# An antibody Fv against the helical face of an ABM domain protein

The target, an ABM domain-containing protein from Actinomycetes: MSDFLVYLDTSDVQPGKLGELKVAMEDLASFVEANEPRIIAYDVYFSDDGTRMNVLQVHQDLASLEFHLEVAGPRFPPIAPLVRLRTIEIFGAVNEELVKQLEAKTQLLGGTVIIRNLHAGFARVAV

The starting Fv: VH: EVQLVESGGGLIQPGGSLRLSCAASGFTFSAYFMSWVRQAPGKGLEWVSVISFRGNTEYADSVKGRFTISRDNSKNTLYLQMSSLRAEDTAVYYCARWNYIGFDYWGQGTMVTVSS VL: DIQMTQSPFTLSASVGDRVTITCRASQSIKAALNWYQQKPGKAPKLLIYAASRLFSGVPSRFSGSESGTDFTLTISSLQPEDFATYYCQQSYNYTYTFGQGTKVEIK

Predicted starting complex, target first:
Amino acid sequence: MSDFLVYLDTSDVQPGKLGELKVAMEDLASFVEANEPRIIAYDVYFSDDGTRMNVLQVHQDLASLEFHLEVAGPRFPPIAPLVRLRTIEIFGAVNEELVKQLEAKTQLLGGTVIIRNLHAGFARVAV
Amino acid sequence: EVQLVESGGGLIQPGGSLRLSCAASGFTFSAYFMSWVRQAPGKGLEWVSVISFRGNTEYADSVKGRFTISRDNSKNTLYLQMSSLRAEDTAVYYCARWNYIGFDYWGQGTMVTVSS
Amino acid sequence: DIQMTQSPFTLSASVGDRVTITCRASQSIKAALNWYQQKPGKAPKLLIYAASRLFSGVPSRFSGSESGTDFTLTISSLQPEDFATYYCQQSYNYTYTFGQGTKVEIK
Repeated sequence: MSDFLVYLDTSDVQPGKLGELKVAMEDLASFVEANEPRIIAYDVYFSDDGTRMNVLQVHQDLASLEFHLEVAGPRFPPIAPLVRLRTIEIFGAVNEELVKQLEAKTQLLGGTVIIRNLHAGFARVAV
Repeated sequence: EVQLVESGGGLIQPGGSLRLSCAASGFTFSAYFMSWVRQAPGKGLEWVSVISFRGNTEYADSVKGRFTISRDNSKNTLYLQMSSLRAEDTAVYYCARWNYIGFDYWGQGTMVTVSS
Repeated sequence: DIQMTQSPFTLSASVGDRVTITCRASQSIKAALNWYQQKPGKAPKLLIYAASRLFSGVPSRFSGSESGTDFTLTISSLQPEDFATYYCQQSYNYTYTFGQGTKVEIK
């Protein structure tokens, strides 16, 4: 069975920081695209009023998310003054080490880590 | 409680080799980047090397090719293998933990003296 | 490597003074800048991360700010326990370069 893993974070945009945040997230998404070939999708979304941001990541497996945290990690601190992170939701199987790595990100950005266990489903994504 | 304890420092002649160890406890060692930072007597802090949770490494230009950082996650231990030592490598060597915020926990340091 | 140029090297001040220390990066590091305090014979302590965020337990008299590649640590009213050496450190990449340090001494 696939070890498919979805990461979804939710953040509040700090007042007056939307423009700077959009530029920073464009830069980060470009870095991810260039350096992380096993990520299936990395998408940044803003609410209509610009007060909420979501980052959606679709990973082939847990190792892809671990790689992301390793190689993109130095680029997380510049985001800290632009957002207040509310949650990181992981849909799929994790291990203790990955949970601790995600919790370190929440120490930097705020928020909590929430793990969602697969009950039923399928994936038609070829990799 | 987070603890980092360095050992293996001492007096060594130029050109010699030395291996430093850092014993970690009180946290999930394998979930953190680990680093060596040194400080020559009366001088400022100088970053030496870092190792990621997956074992990828980076080095300061001043030590590249002479020092090797490594970790053994099963023993919760960080290492620095130093070779071709020079007088300018004389320093207190700190073990430090990186968590995206900063180096939030440091050891007490171990002294390395390189002199003839 | 990213170079971090810190100034002044030494600063004399009295208790109650407002103290300002600056650090300049050789290239953009965004907000990836930390400040540390070190007392003689002790390991450094993290004060400020992400240029302006106070680390847990750090008094509110400490603050950090940025403008382009220039970063500032401010102590709004210097206390006796604040006489120490302060270091900036970039965290933008895996090469975590420190500034040269600023020693804050009793006037």

Numbering is sequential along each chain; antibody residues carry VH or VL, and unlabelled residues are the target's. All structures and binding outcomes here come from computation, not measurement.

The site is largely helical. CDR-H2 gathers around Glu70, CDR-H1 meets Glu97 and Lys100, and CDR-H3 lies between Phe76 and the helix bearing Ala104 and Leu108. VL covers a proline-rich stretch from Pro74 to Pro81. Each design is built on, and compared with, the best so far, the incumbent.

## CDR-H2 and the tip of CDR-H3

The first design is VH N56R/Y100W/I101V. VH Asn56 hydrogen-bonds to Glu70, and VH Ile101 touches Gln107 and Leu108. VH Tyr100 bonds to the Leu69 backbone and rests against Gly73, Phe76, Ala104, Lys105 and Leu108.

For predicted binding, the combination is highly beneficial, and it becomes the incumbent. The tryptophan lies across Leu69, Gly73, Phe76, Ala104 and Lys105 and bonds to the Gln101 backbone. The valine meets Phe76 and Leu108, and the arginine lies along Glu70 and Val71. A broader ring plausibly suits this mostly nonpolar hollow, and a positive charge the acidic patch, but the credit cannot be divided.

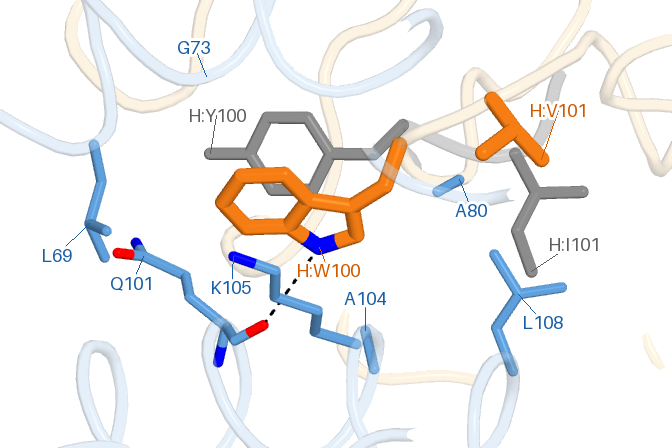
VH Y100W/I101V near Leu69, Gly73, Ala104 and Leu108, with old side chains gray, new ones orange and target residues blue. Each close-up shows one of several predicted models, with close polar atoms joined by dashes; only those that persist from model to model count as bonds in the text.

VH S52V replaces a serine hydrogen-bonded to Glu70. Modelled binding drops. Valine still touches Glu70 but cannot donate to its carboxylate, the likely cost, and the bond from VH Ser30 to Glu97 also goes.

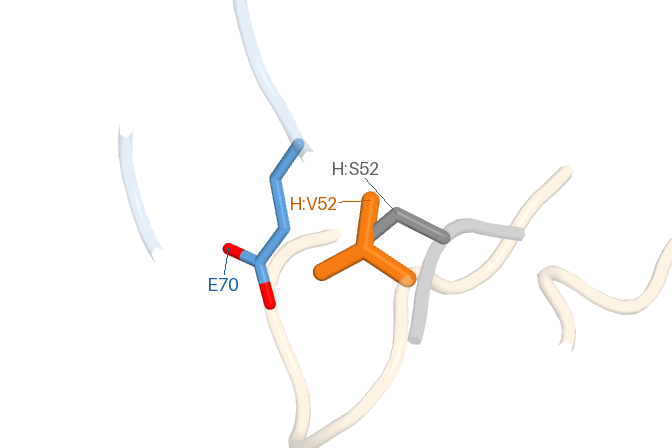
VH S52V beside Glu70.

VH R56N/W100F with VL F55Y changes the arginine along Glu70 and Val71, the tryptophan in the hollow, and a phenylalanine with no steady contact. In a word, the prediction is worse. The asparagine regains its Glu70 bond and the tyrosine reaches Leu108, but VH Phe100 retains only Ala104 and Lys105. Thinner packing may contribute, as may losing the arginine.

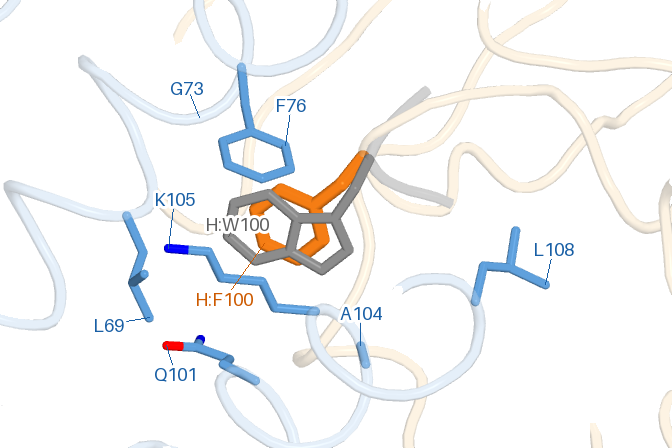
VH W100F amid Leu69, Phe76, Ala104 and Lys105.

## CDR-L3 and the prolines

VL Y96W enlarges a tyrosine that just grazes Pro74. The substitution is predicted to be beneficial and is carried forward. The tryptophan is no more engaged, but VH Trp98 now meets Pro74 and VH Phe53 gains a backbone-mediated bond with Glu70. I suspect an indirect effect on how the neighbouring loops sit.

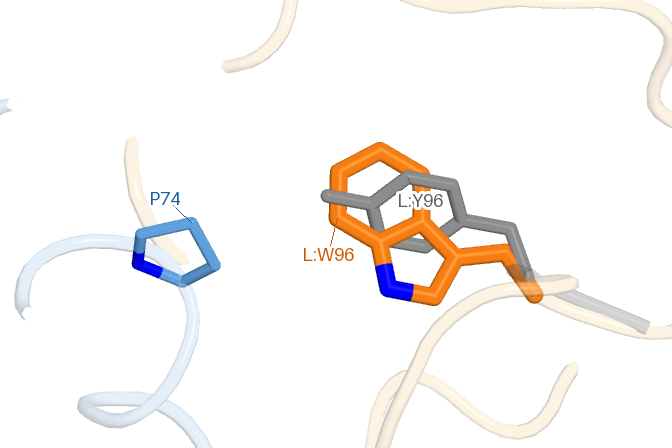
VL Y96W near Pro74.

Next comes VH T28V with VL F55V/Y92M, whose original residues touch Lys100, Leu108 and Pro78, respectively. Computed binding falls. VH Val28 and VL Met92 keep their partners, while VL Val55 loses Leu108. That lost nonpolar contact is one candidate cause, though none is isolated.

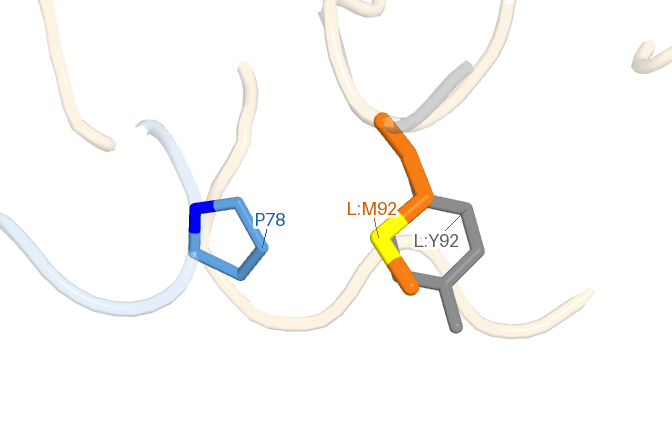
VL Y92M against Pro78.

VL Y94E/W96G removes one ring resting on Pro74 and another at its fringe. I would sum up the prediction as worse. The glutamate still meets Pro74, the glycine makes no lasting contact, and several VH contacts slip. Losing the tryptophan's bulk may unsettle the loops, and a new carboxylate may be unwelcome near the acidic patch.

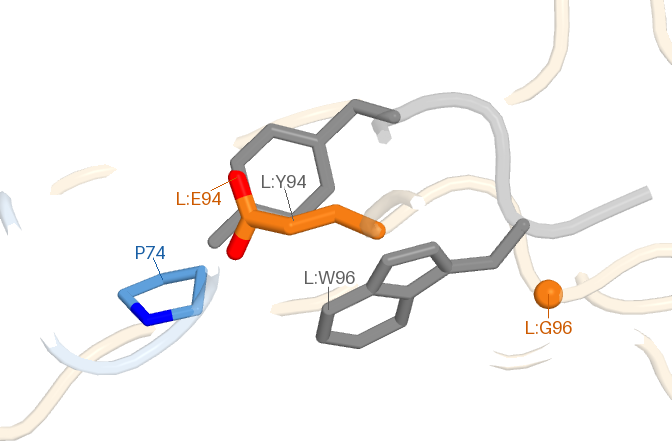
VL Y94E/W96G around Pro74.

## The hollow and the VL edge

VH R56N/W100S again replaces the arginine on Glu70 and Val71 and the tryptophan spanning Leu69 to Lys105. For modelled binding, this is severely harmful. The asparagine bonds to Glu70, but serine merely brushes Gly73, Phe76 and Pro77. The emptied hollow is a plausible contributor, though the arginine leaves with the ring.

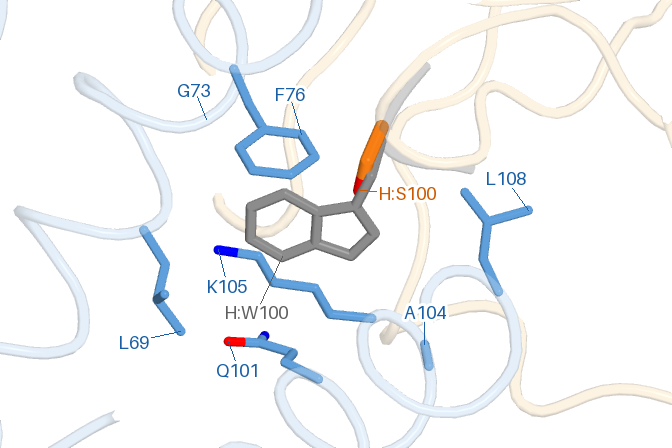
VH W100S amid Leu69, Gly73, Phe76 and Ala104.

In VL Y49L/R53Q, the framework tyrosine leans on Leu108, while the arginine touches Pro81 and bonds to the Ala80 and Val83 backbones, close to the like-charged Arg84. Predicted binding stays about level, and the incumbent stands. Both replacements make only glancing contact. Relief of repulsion from Arg84 may offset the lost interactions.

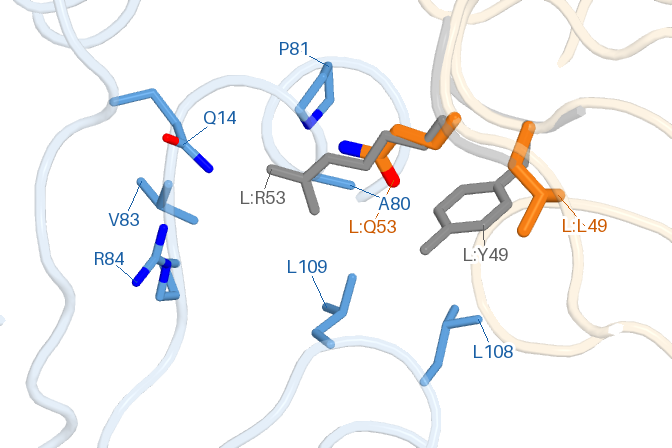
VL Y49L/R53Q near Ala80, Val83, Arg84 and Leu108.

VH G102A with VL A31G adds a methyl where there is no steady contact and removes one resting on Pro81. The computed verdict is better, and this becomes the incumbent. The alanine stays off the target and the glycine only skims Pro81, yet VH Asn99 gains bonds to Gln107 and the Ala104 backbone, and VH Tyr32 to Gln107. Alanine may steady CDR-H3, but either substitution could be responsible.

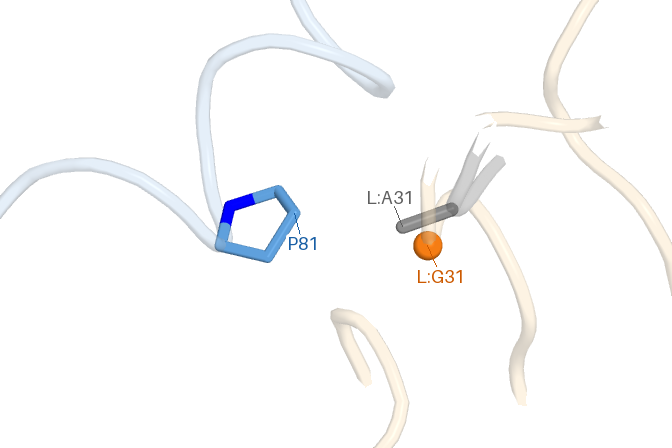
VL A31G next to Pro81.

VH Y32N/R97Q with VL A32I alters the tyrosine on Ala104 and Gln107, an arginine at the margin of Gln107, and an alanine tucked against Pro77 and Pro78. The set is predicted to be very harmful. The asparagine scarcely reaches Ala104, the glutamine remains marginal, and the isoleucine meets Pro77 and Pro81. VH Arg54 loses its salt bridge to Glu66, so perhaps the added bulk shifts the whole Fv.

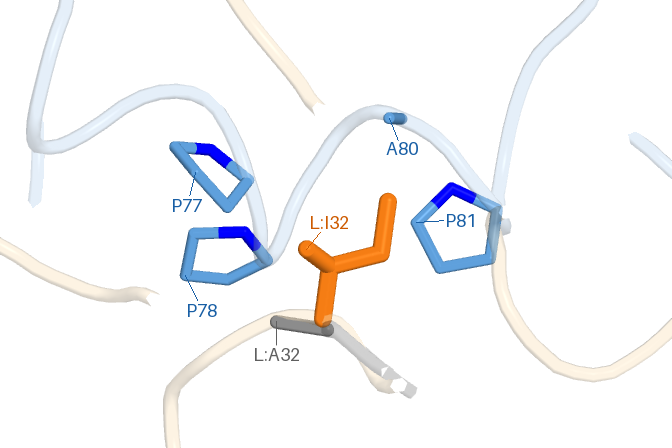
VL A32I among Pro77, Pro78 and Pro81.

VH W100S returns, now with VL S91A/T95P. The tryptophan fills the hollow, VL Ser91 touches Pro77, and VL Thr95 has no steady partner. Expected binding holds roughly level, and the incumbent stays. The new serine again makes little contact, the alanine keeps Pro77, and the proline stays clear, while VH Val101 gains Pro77 and Leu109.

So the tryptophan is dispensable in some settings. Repacking, the VL substitutions or the retained VH Arg56 might compensate; the contacts do not say which.

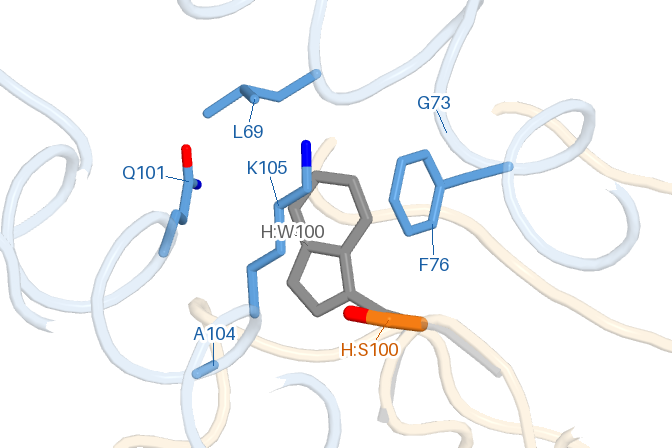
VH W100S amid Leu69, Gly73, Ala104 and Lys105.

VH W100N with VL A50D replaces that same tryptophan and an alanine lying against Ala80 and Pro81. The prediction is far worse. No reliable binding arrangement emerges, so there are no new contacts to read. Both substitutions put polar groups against largely nonpolar surface, where shedding water would presumably be costly.

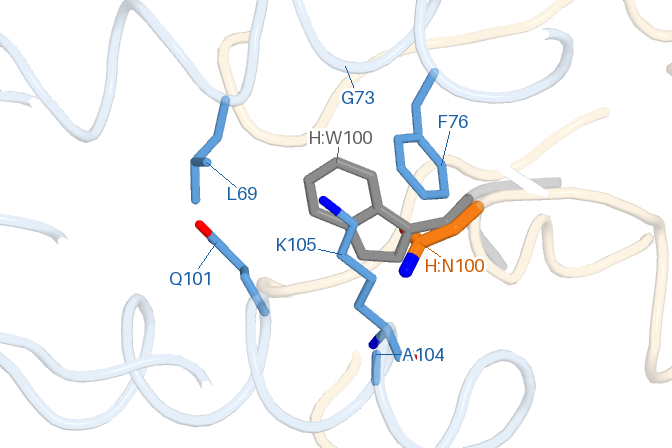
VH W100N laid onto the earlier design's pose, near Leu69, Phe76 and Ala104.

## Gln107, Leu108 and the surrounding rim

VH Y32F with VL Y94K changes the tyrosine on Ala104 and Gln107 and the one on Pro74. For predicted binding, the pair is inconsequential and is not kept. Phenylalanine holds Ala104 without the Gln107 bond, and lysine leaves Pro74. Neither lost interaction appears essential.

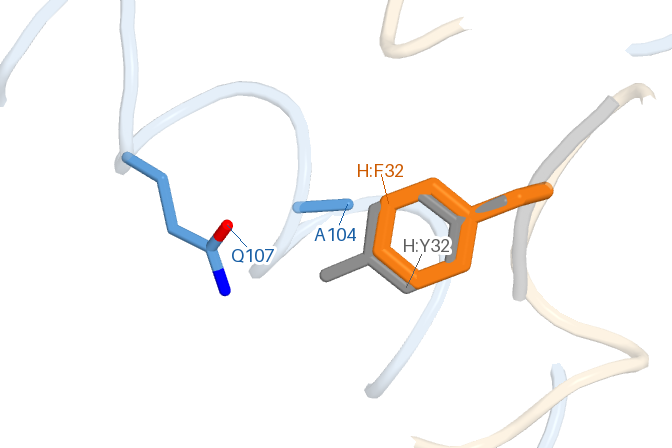
VH Y32F beside Ala104 and Gln107.

In VH N99G with VL Y92R/Y94P, the asparagine bonds to Ala104 and Gln107 and touches Leu108, while the tyrosines cover Pro78 and Pro74. Modelled binding stays about the same, leaving the incumbent in place. Glycine gives up those bonds, but the arginine and proline preserve the tyrosines' contacts. VH Trp100 gains Phe76 and VH Val101 gains Pro77, so packing may make up the difference.

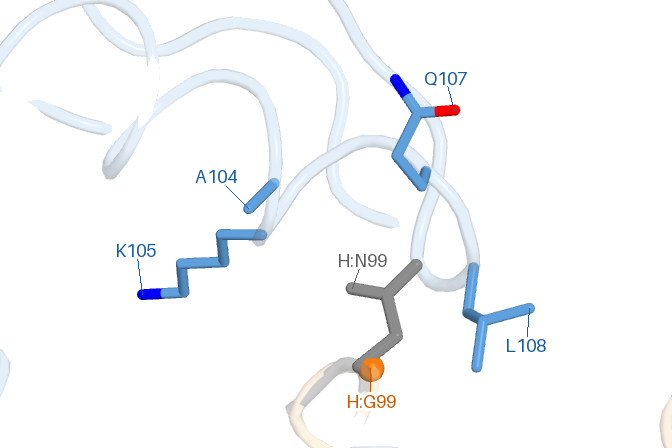
VH N99G near Ala104, Gln107 and Leu108.

VL Y49G/A50S/Y92G replaces a tyrosine that touches Leu108 and bonds to its backbone, the alanine on Ala80 and Pro81, and the tyrosine on Pro78. The computed result, in a word, is worse. The glycines hardly reach their partners, serine keeps only Pro81, and VH Asn99 loses its bonds. Stripping so much nonpolar cover at once is the likely problem.

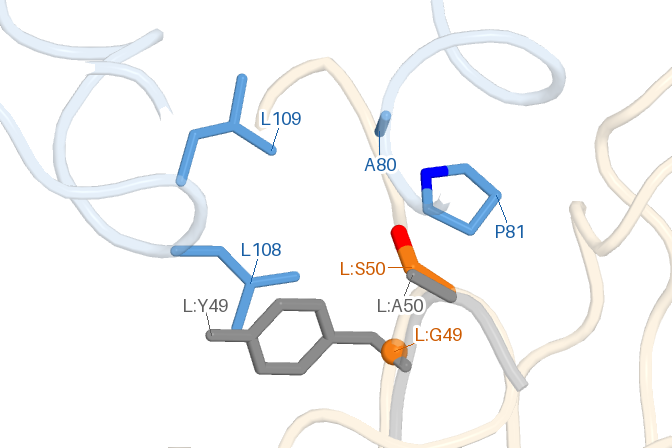
VL Y49G/A50S near Ala80, Pro81 and Leu108.

VL A32I/R53F/Y94A changes the alanine on Pro77 and Pro78, the arginine bonded to Ala80 and Val83, and the tyrosine on Pro74. The predicted effect is strongly harmful. Isoleucine and phenylalanine both reach Pro81, the new alanine leaves Pro74, and hydrogen bonds vanish across VH. Earlier designs tolerate losing the arginine's bonds or the tyrosine, so I suspect crowding against the prolines. Both designs with VL A32I fare badly, though it is never tested alone.

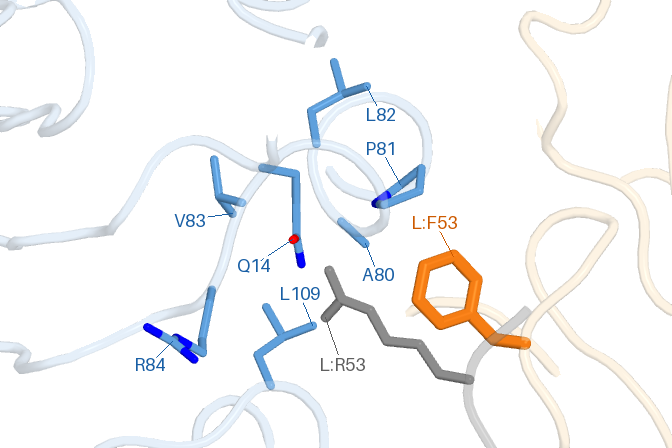
VL R53F near Ala80, Pro81, Val83 and Arg84.

## What the site asks of a binder

The best design carries VH N56R/Y100W/I101V/G102A and VL A31G/Y96W. It is predicted to bind far better than the start, with a confidently modelled interface.

Its sequence: VH: EVQLVESGGGLIQPGGSLRLSCAASGFTFSAYFMSWVRQAPGKGLEWVSVISFRGRTEYADSVKGRFTISRDNSKNTLYLQMSSLRAEDTAVYYCARWNWVAFDYWGQGTMVTVSS VL: DIQMTQSPFTLSASVGDRVTITCRASQSIKGALNWYQQKPGKAPKLLIYAASRLFSGVPSRFSGSESGTDFTLTISSLQPEDFATYYCQQSYNYTWTFGQGTKVEIK

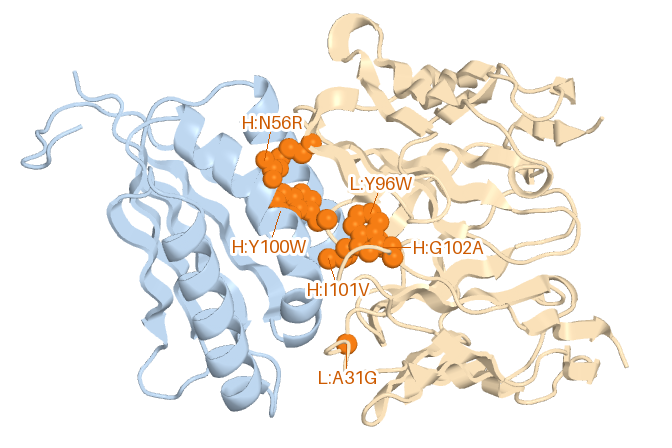
The final complex, with the target pale blue, the binder pale orange and side chains that differ from the start as orange spheres.

Around Glu66 and Glu70, the predictions favor hydrogen-bond donors and positive charge: VH Ser52, Arg54 and Arg56, with VH Phe53 covering Leu69. Between the helices they favor VH Trp100 beside a compact VH Val101, although serine can replace the ring in one setting. VL Trp96 helps, apparently indirectly, and VH Ala102 with VL Gly31 is favored as a pair.

Along the prolines, the modelled preference is for small residues at VL 32 and 50, with larger side chains covering Pro78 and Leu108. VL 94 and the hydrogen bonds to Gln107 look more negotiable. The predictions argue against losing the VH Ser52 hydroxyl and, more tentatively, against bulk at VL 32, acidic residues against the prolines, or removing several aromatic contacts together.